Scientist: The binder covers a surface made of a helix and nearby strand and loop residues, where valines and threonines lie among charged side chains. It belongs to a resolvase/invertase-type recombinase catalytic domain-containing protein from Nocardia.

The target sequence, possibly a single domain, is: MKFRPTAVGYLRCDVSGAQQQWDEDQIRSVAKRMGYDLAKIVVVDGRGNERPLVGLKTTVTRLGAEAVFTASLAHFPGEDVPADLVRSVDVVTVSPENTYARAGASS

The starting minibinder, 92 residues long, is: SKEVEAAIDLQMIDQEAIYKKYGSGNEFAKKVYNALGDVFDKVLEKASPEELRLVTENPDKAYAVLRELAEKHGLTEDFSKFERAARELLNQ

How should I read the comparisons?

Colleague: Every structure and binding effect here is computed, and none is measured. Each round makes one mutation in the template, meaning the best binder so far.

Scientist: Tell me whether Met12Ser affects how the binder binds the target.

Colleague: It seems to: predicted binding weakens. Met12, in the binder's first helix, rests against target Thr58 and hydrogen-bonds to it through its backbone. Serine could still offer that backbone, yet the variant has no reliable placement, so the longer, nonpolar side chain may matter.

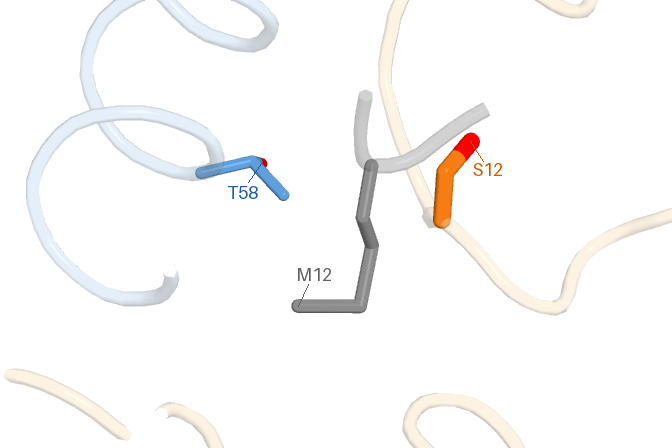
Met12Ser beside target Thr58, with the old side chain gray, the new one orange and target residues blue. Only one of the repeated predictions is pictured each time, with dashes for its possible hydrogen bonds; only those that persist from model to model count as bonds in the text.

Scientist: Frankly, is Thr56Ser bad news for binding?

Colleague: No, the prediction is neutral, and the template stays. Binder Thr56, in helix 4, hydrogen-bonds to the backbone of target Thr61, whereas serine only grazes the stretch from Thr61 to Gly64. A new hydrogen bond from the binder's Leu44 backbone to target Arg87 may compensate.

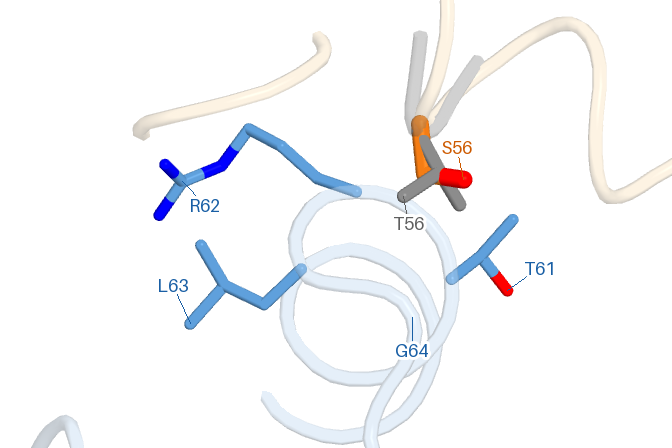
Thr56Ser with target Thr61, Arg62, Leu63 and Gly64.

Scientist: Judge the Asp38Tyr variant: does binding drop?

Colleague: Yes, it is predicted to drop. Asp38, in the binder's third helix, forms a salt bridge with target Arg51. Tyrosine removes the charge and adds a bulky ring, but without a dependable model of the complex, the cause stays open.

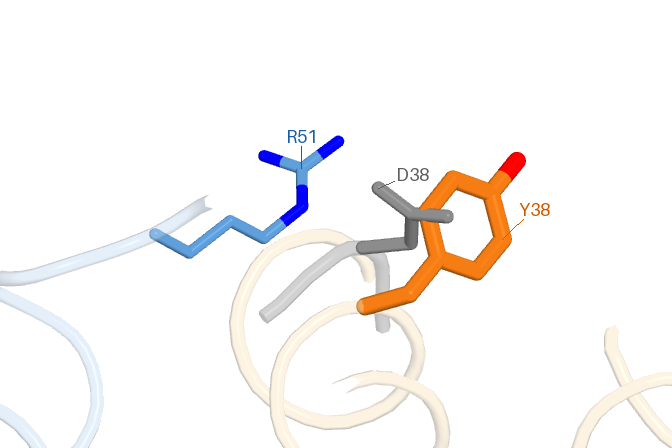
Asp38Tyr with target Arg51.

Scientist: Does Asp14Tyr make this a better binder?

Colleague: No, a worse one by prediction. Asp14 sits in a binder loop and pairs with target Lys40. Neutral tyrosine cannot keep that salt bridge, which may be why the variant finds no convincing fit.

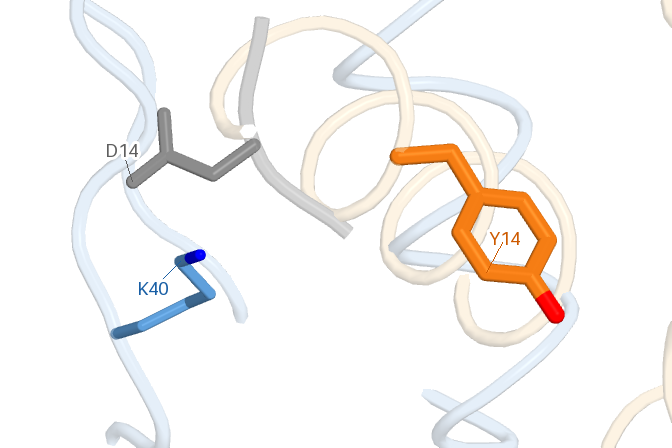
Asp14Tyr laid onto the template's pose, with target Lys40.

Scientist: Rate Phe82Leu as positive, negative or null for affinity.

Colleague: Negative, going by the prediction. Phe82, in binder helix 6, has no steady contact with the target, so contacts don't explain this. The variant's placement is uncertain, and the ring perhaps supports the binder's own fold.

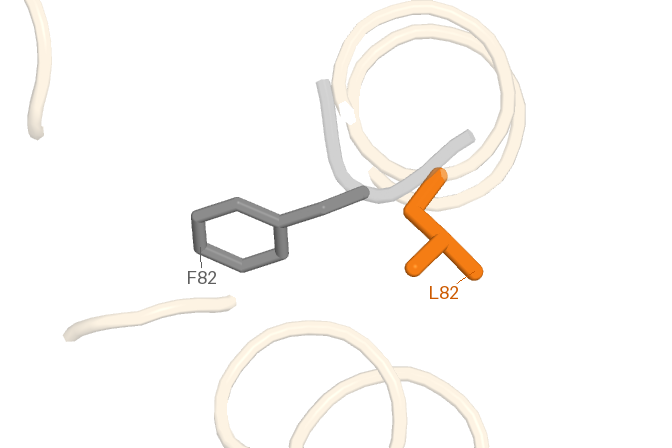
Phe82Leu laid onto the template's pose, with no target residue near enough to draw.

Scientist: Tell me whether Thr56Glu affects binding.

Colleague: It seems to: modelled binding weakens, and no clear docking emerges. Binder Thr56 bonds to the backbone of target Thr61, but serine loses that bond harmlessly. Glutamate's length or charge is therefore the likelier problem.

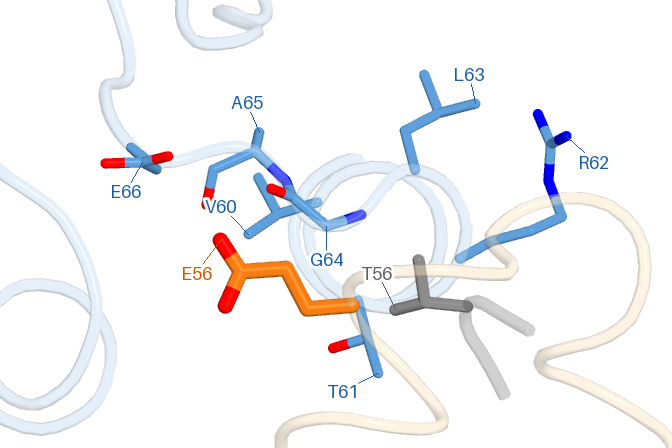
Thr56Glu laid onto the template's pose, with target residues Val60 through Glu66.

Scientist: Is Gly37Trp bad news for binding?

Colleague: Yes, binding is expected to suffer. Gly37, in binder helix 3, just brushes target Arg51 and Val54. The tryptophan variant cannot be placed with confidence, plausibly because a large ring keeps the helix from approaching closely.

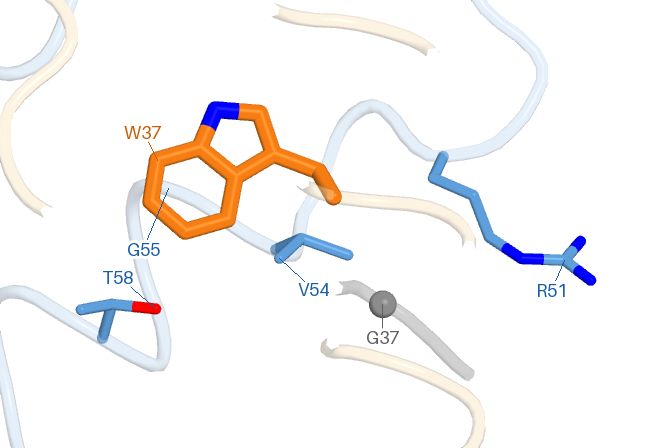
Gly37Trp with target Arg51, Val54, Gly55 and Thr58.

Scientist: Judge Val55Phe: does binding drop?

Colleague: No, predicted binding climbs sharply, and this becomes the template. In binder helix 4, valine leans on target Thr61 and Arg62, while phenylalanine settles against Thr61 alone. Elsewhere, binder Tyr33 gains a hydrogen bond to the backbone of target Gly55. The broad ring may cover threonine's methyl group better and subtly reseat the binder.

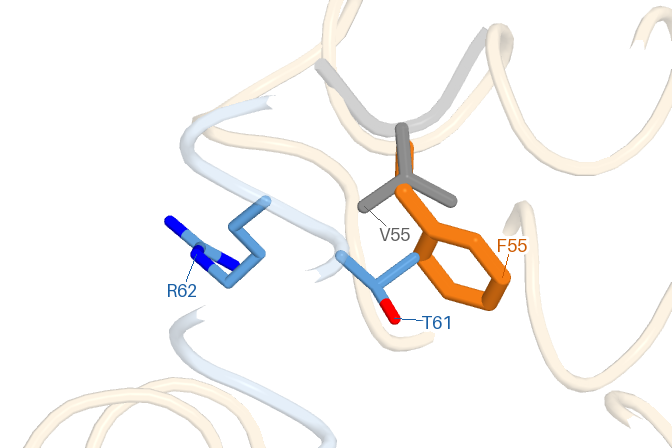
Val55Phe with target Thr61 and Arg62.

Scientist: Does Phe40Leu make it a better binder?

Colleague: No, a far worse one in the prediction. Phe40, in binder helix 3, lies across Lys57, Thr58 and Thr61 of the target helix. Leucine gives no trustworthy arrangement. It is also hydrophobic, so the ring's size and flat shape probably count.

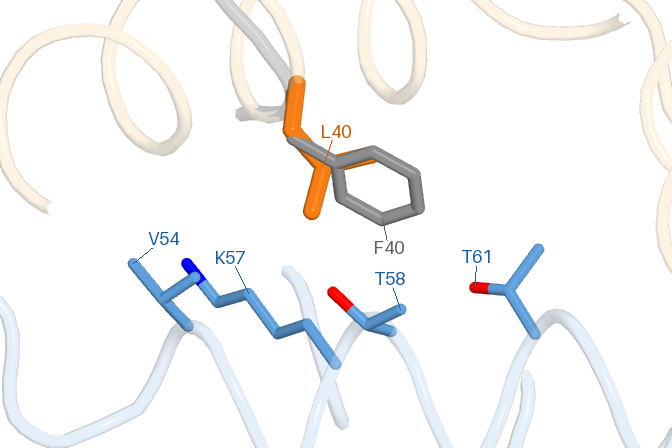
Phe40Leu with target Val54, Lys57, Thr58 and Thr61.

Scientist: Rate Leu36Pro for affinity: positive, negative or null?

Colleague: Strongly negative, as computed. Binder Leu36 makes a nonpolar contact with target Val54, and with proline the binding mode is unresolved. Proline is shorter and lacks the backbone hydrogen that a helix uses for bonding, so it may both lose the contact and distort helix 3.

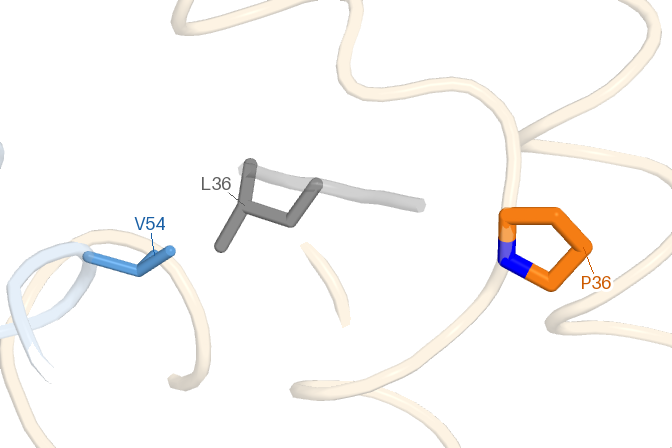
Leu36Pro laid onto the template's pose, with target Val54.

Scientist: Tell me whether Asp41Trp changes binding.

Colleague: It seems to: predicted binding weakens greatly. In the template, Asp41 on helix 3 forms salt bridges with target Arg51 and Lys57. The variant has no reliable fit, presumably because a large neutral ring is a poor substitute for a carboxylate between positive side chains.

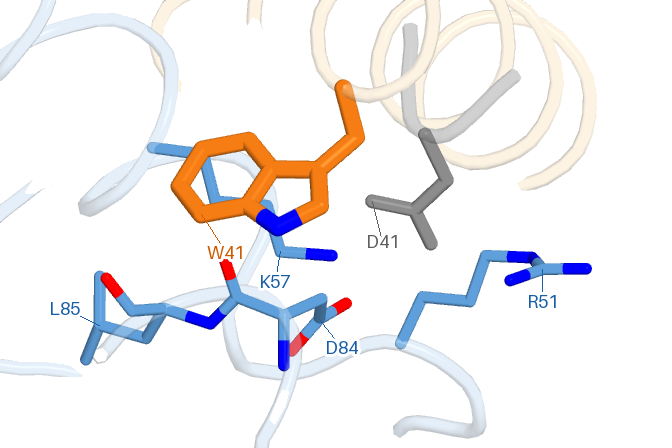
Asp41Trp with target Arg51, Lys57, Asp84 and Leu85.

Scientist: Honestly, is Tyr33Asn bad news for binding?

Colleague: No, good news: predicted binding rises greatly, and the template now carries Asn33 alongside Phe55. Tyr33, in binder helix 3, hydrogen-bonds to the backbones of target Arg51 and Gly55 and lies against Arg51 and Val54. Asparagine keeps the Arg51 backbone bond and the Val54 contact, gives up the rest, and bonds to target Asn49. Binder Asn34 also gains a hydrogen bond to target Glu50. A compact amide seems to suit this polar loop better than a ring does.

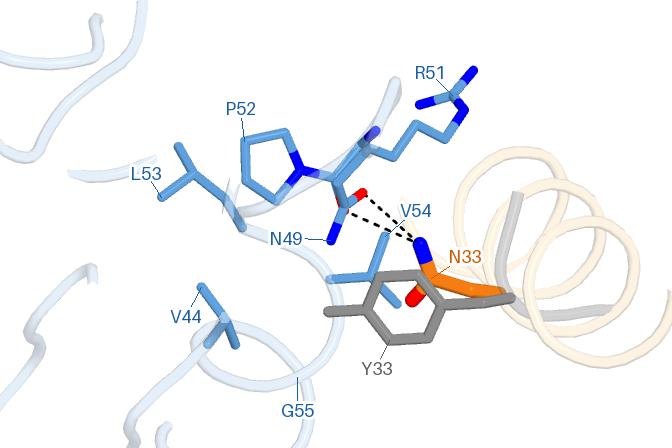
Tyr33Asn with target residues including Asn49, Arg51, Val54 and Gly55.

Scientist: Judge Phe40Asn: does binding drop?

Colleague: Yes, computed binding drops steeply, leaving no well-defined complex. A small polar side chain is unlikely to cover target Lys57, Thr58 and Thr61 as the binder's phenylalanine does. Together with the leucine round, this suggests a need for broad nonpolar coverage.

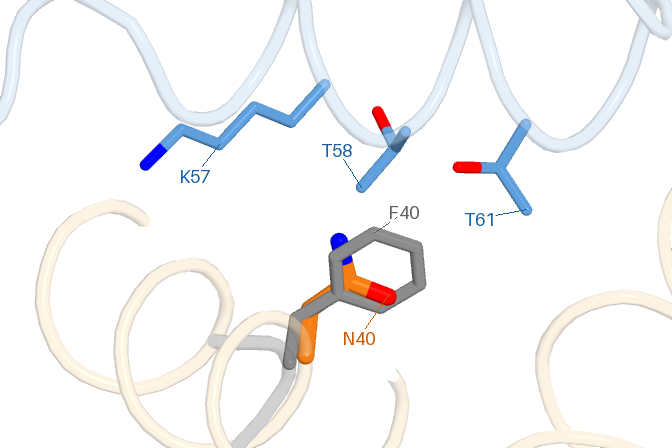
Phe40Asn laid onto the template's pose, with target Lys57, Thr58 and Thr61.

Scientist: Does Gly37Gln make a better binder?

Colleague: No, it is predicted to make a much worse one. The binder's glycine only skims target Arg51 and Val54, and with glutamine the docking becomes uncertain. Glutamine is flexible and polar, unlike tryptophan, so their shared problem may simply be lack of room.

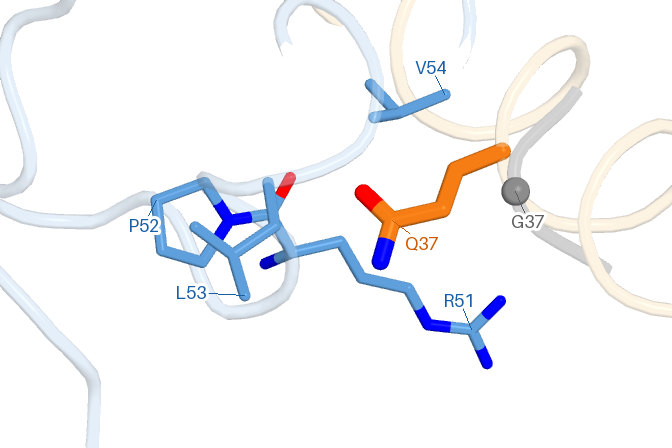
Gly37Gln with target Arg51, Pro52, Leu53 and Val54.

Scientist: Rate Leu36Tyr as positive, negative or null.

Colleague: Very negative for predicted affinity. Tyrosine keeps leucine's contact with target Val54, and also touches and hydrogen-bonds to Thr58. However, binder Asn33 loses its own Val54 contact, so the larger ring may displace its neighbors. Even the end of a close like-charge approach between binder Asp41 and target Asp84 doesn't rescue it. A side chain can gain contacts while the whole design loses out.

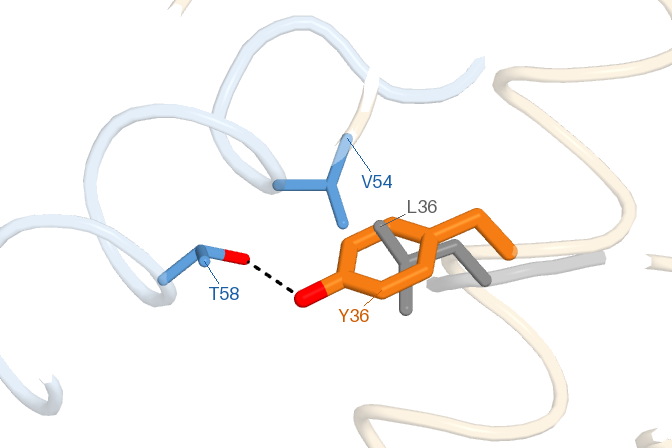
Leu36Tyr with target Val54 and Thr58.

Scientist: Tell me whether Ala62Pro affects binding.

Colleague: It seems to: predicted binding improves, and Pro62 joins the template. In binder helix 5, alanine has no lasting target contact, whereas proline's ring rests against the target's Arg62. Backbone hydrogen bonds seen in the starting design also return, from binder Met12 to target Thr58 and from binder Ile13 to target Lys40. Proline is often tolerated near the start of a helix, and here its rigidity may help seat the binder.

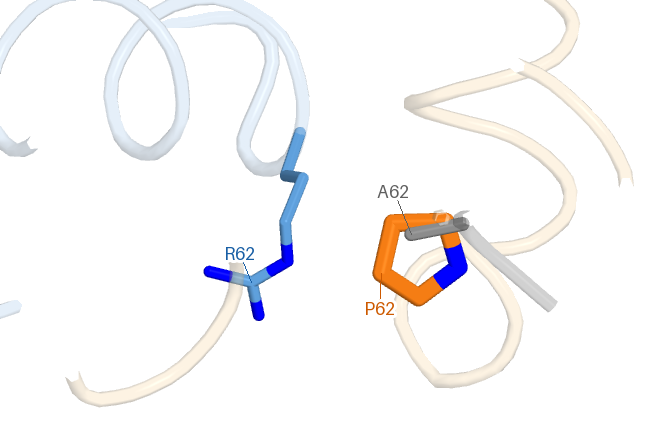
Ala62Pro with the target's Arg62.

Scientist: Is Asp38Lys bad news for binding?

Colleague: No, it's neutral news in the prediction, and the template keeps aspartate. The salt bridge with target Arg51 gives way to a glancing contact, so that bridge looks dispensable in this template. The earlier loss with tyrosine may thus owe more to the ring than to the missing charge, though the templates differ.

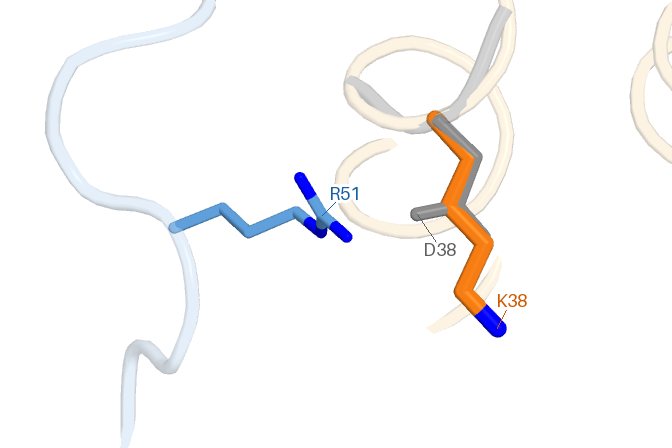
Asp38Lys with target Arg51.

Scientist: Judge Gly37Asn: does binding drop?

Colleague: Yes, modelled binding drops a long way. Asparagine presses against target Arg51 and Val54, which glycine hardly reaches. Meanwhile, target Arg51 loses its contact with binder Asn34 and its salt bridge with binder Asp41, and binder Leu44 comes away from target Lys57. The added side chain probably acts as a wedge, which would also fit the tryptophan and glutamine results.

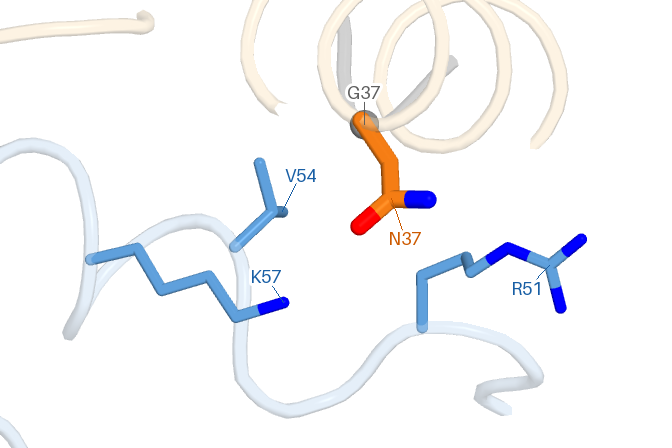
Gly37Asn with target Arg51, Val54 and Lys57.

Scientist: Does Pro59Tyr make this a better binder?

Colleague: No, predicted binding is about the same, so proline stays. With either residue, this binder loop position hydrogen-bonds to target Arg62 through its backbone, which may be why the swap matters little.

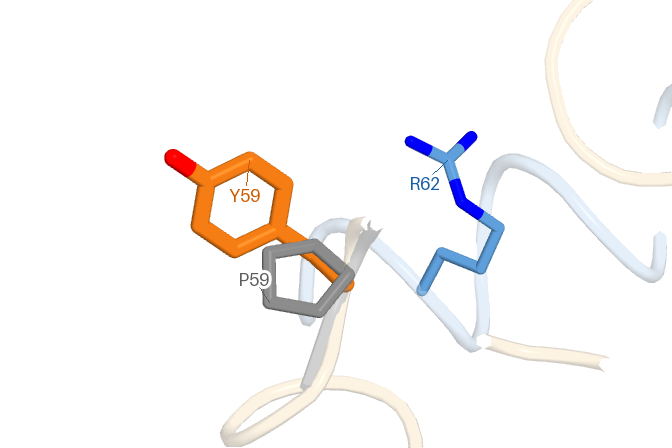
Pro59Tyr with target Arg62.

Scientist: Which design ranks best overall?

Colleague: The one carrying Tyr33Asn, Val55Phe and Ala62Pro. It is predicted to bind far better than the start, and its interface is modelled with confidence.

Its sequence is: SKEVEAAIDLQMIDQEAIYKKYGSGNEFAKKVNNALGDVFDKVLEKASPEELRLFTENPDKPYAVLRELAEKHGLTEDFSKFERAARELLNQ

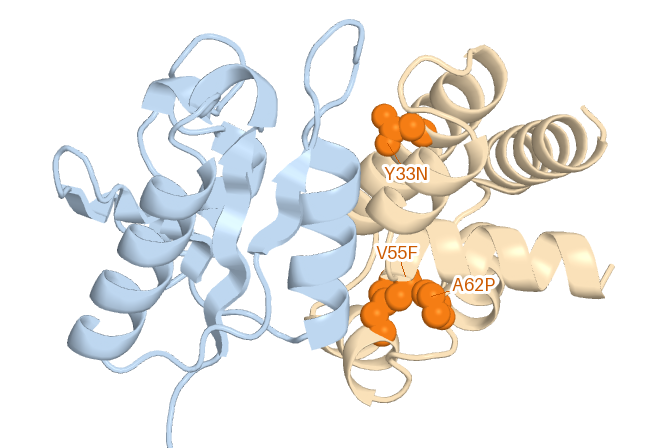
The whole final complex, with the target pale blue, the binder pale orange and the side chains that differ from the start as orange spheres.

Scientist: So what does this target want from a binder?

Colleague: The predictions favor a close fit of binder helix 3 against the target helix and the loop before it. On the binder, that means a compact amide at 33 for target Asn49 and the Arg51 backbone, leucine at 36 against Val54, and glycine at 37 to leave room. It also means an aromatic ring at 40 across target Lys57, Thr58 and Thr61, and a small acidic side chain at 41 for Arg51 and Lys57.

Around that core, they favor binder Phe55 on target Thr61, binder Pro62 against target Arg62, binder Met12 by target Thr58, and a small hydroxyl-bearing residue at binder position 56. The binder's Asp14 and Phe82 also look worth keeping, while lysine at 38 and tyrosine at 59 are tolerated without gain.

They disfavor added bulk at binder position 37, proline or tyrosine at 36, smaller side chains at 12 or 40, glutamate at 56, and large aromatic rings in place of the aspartates at 14, 38 and 41.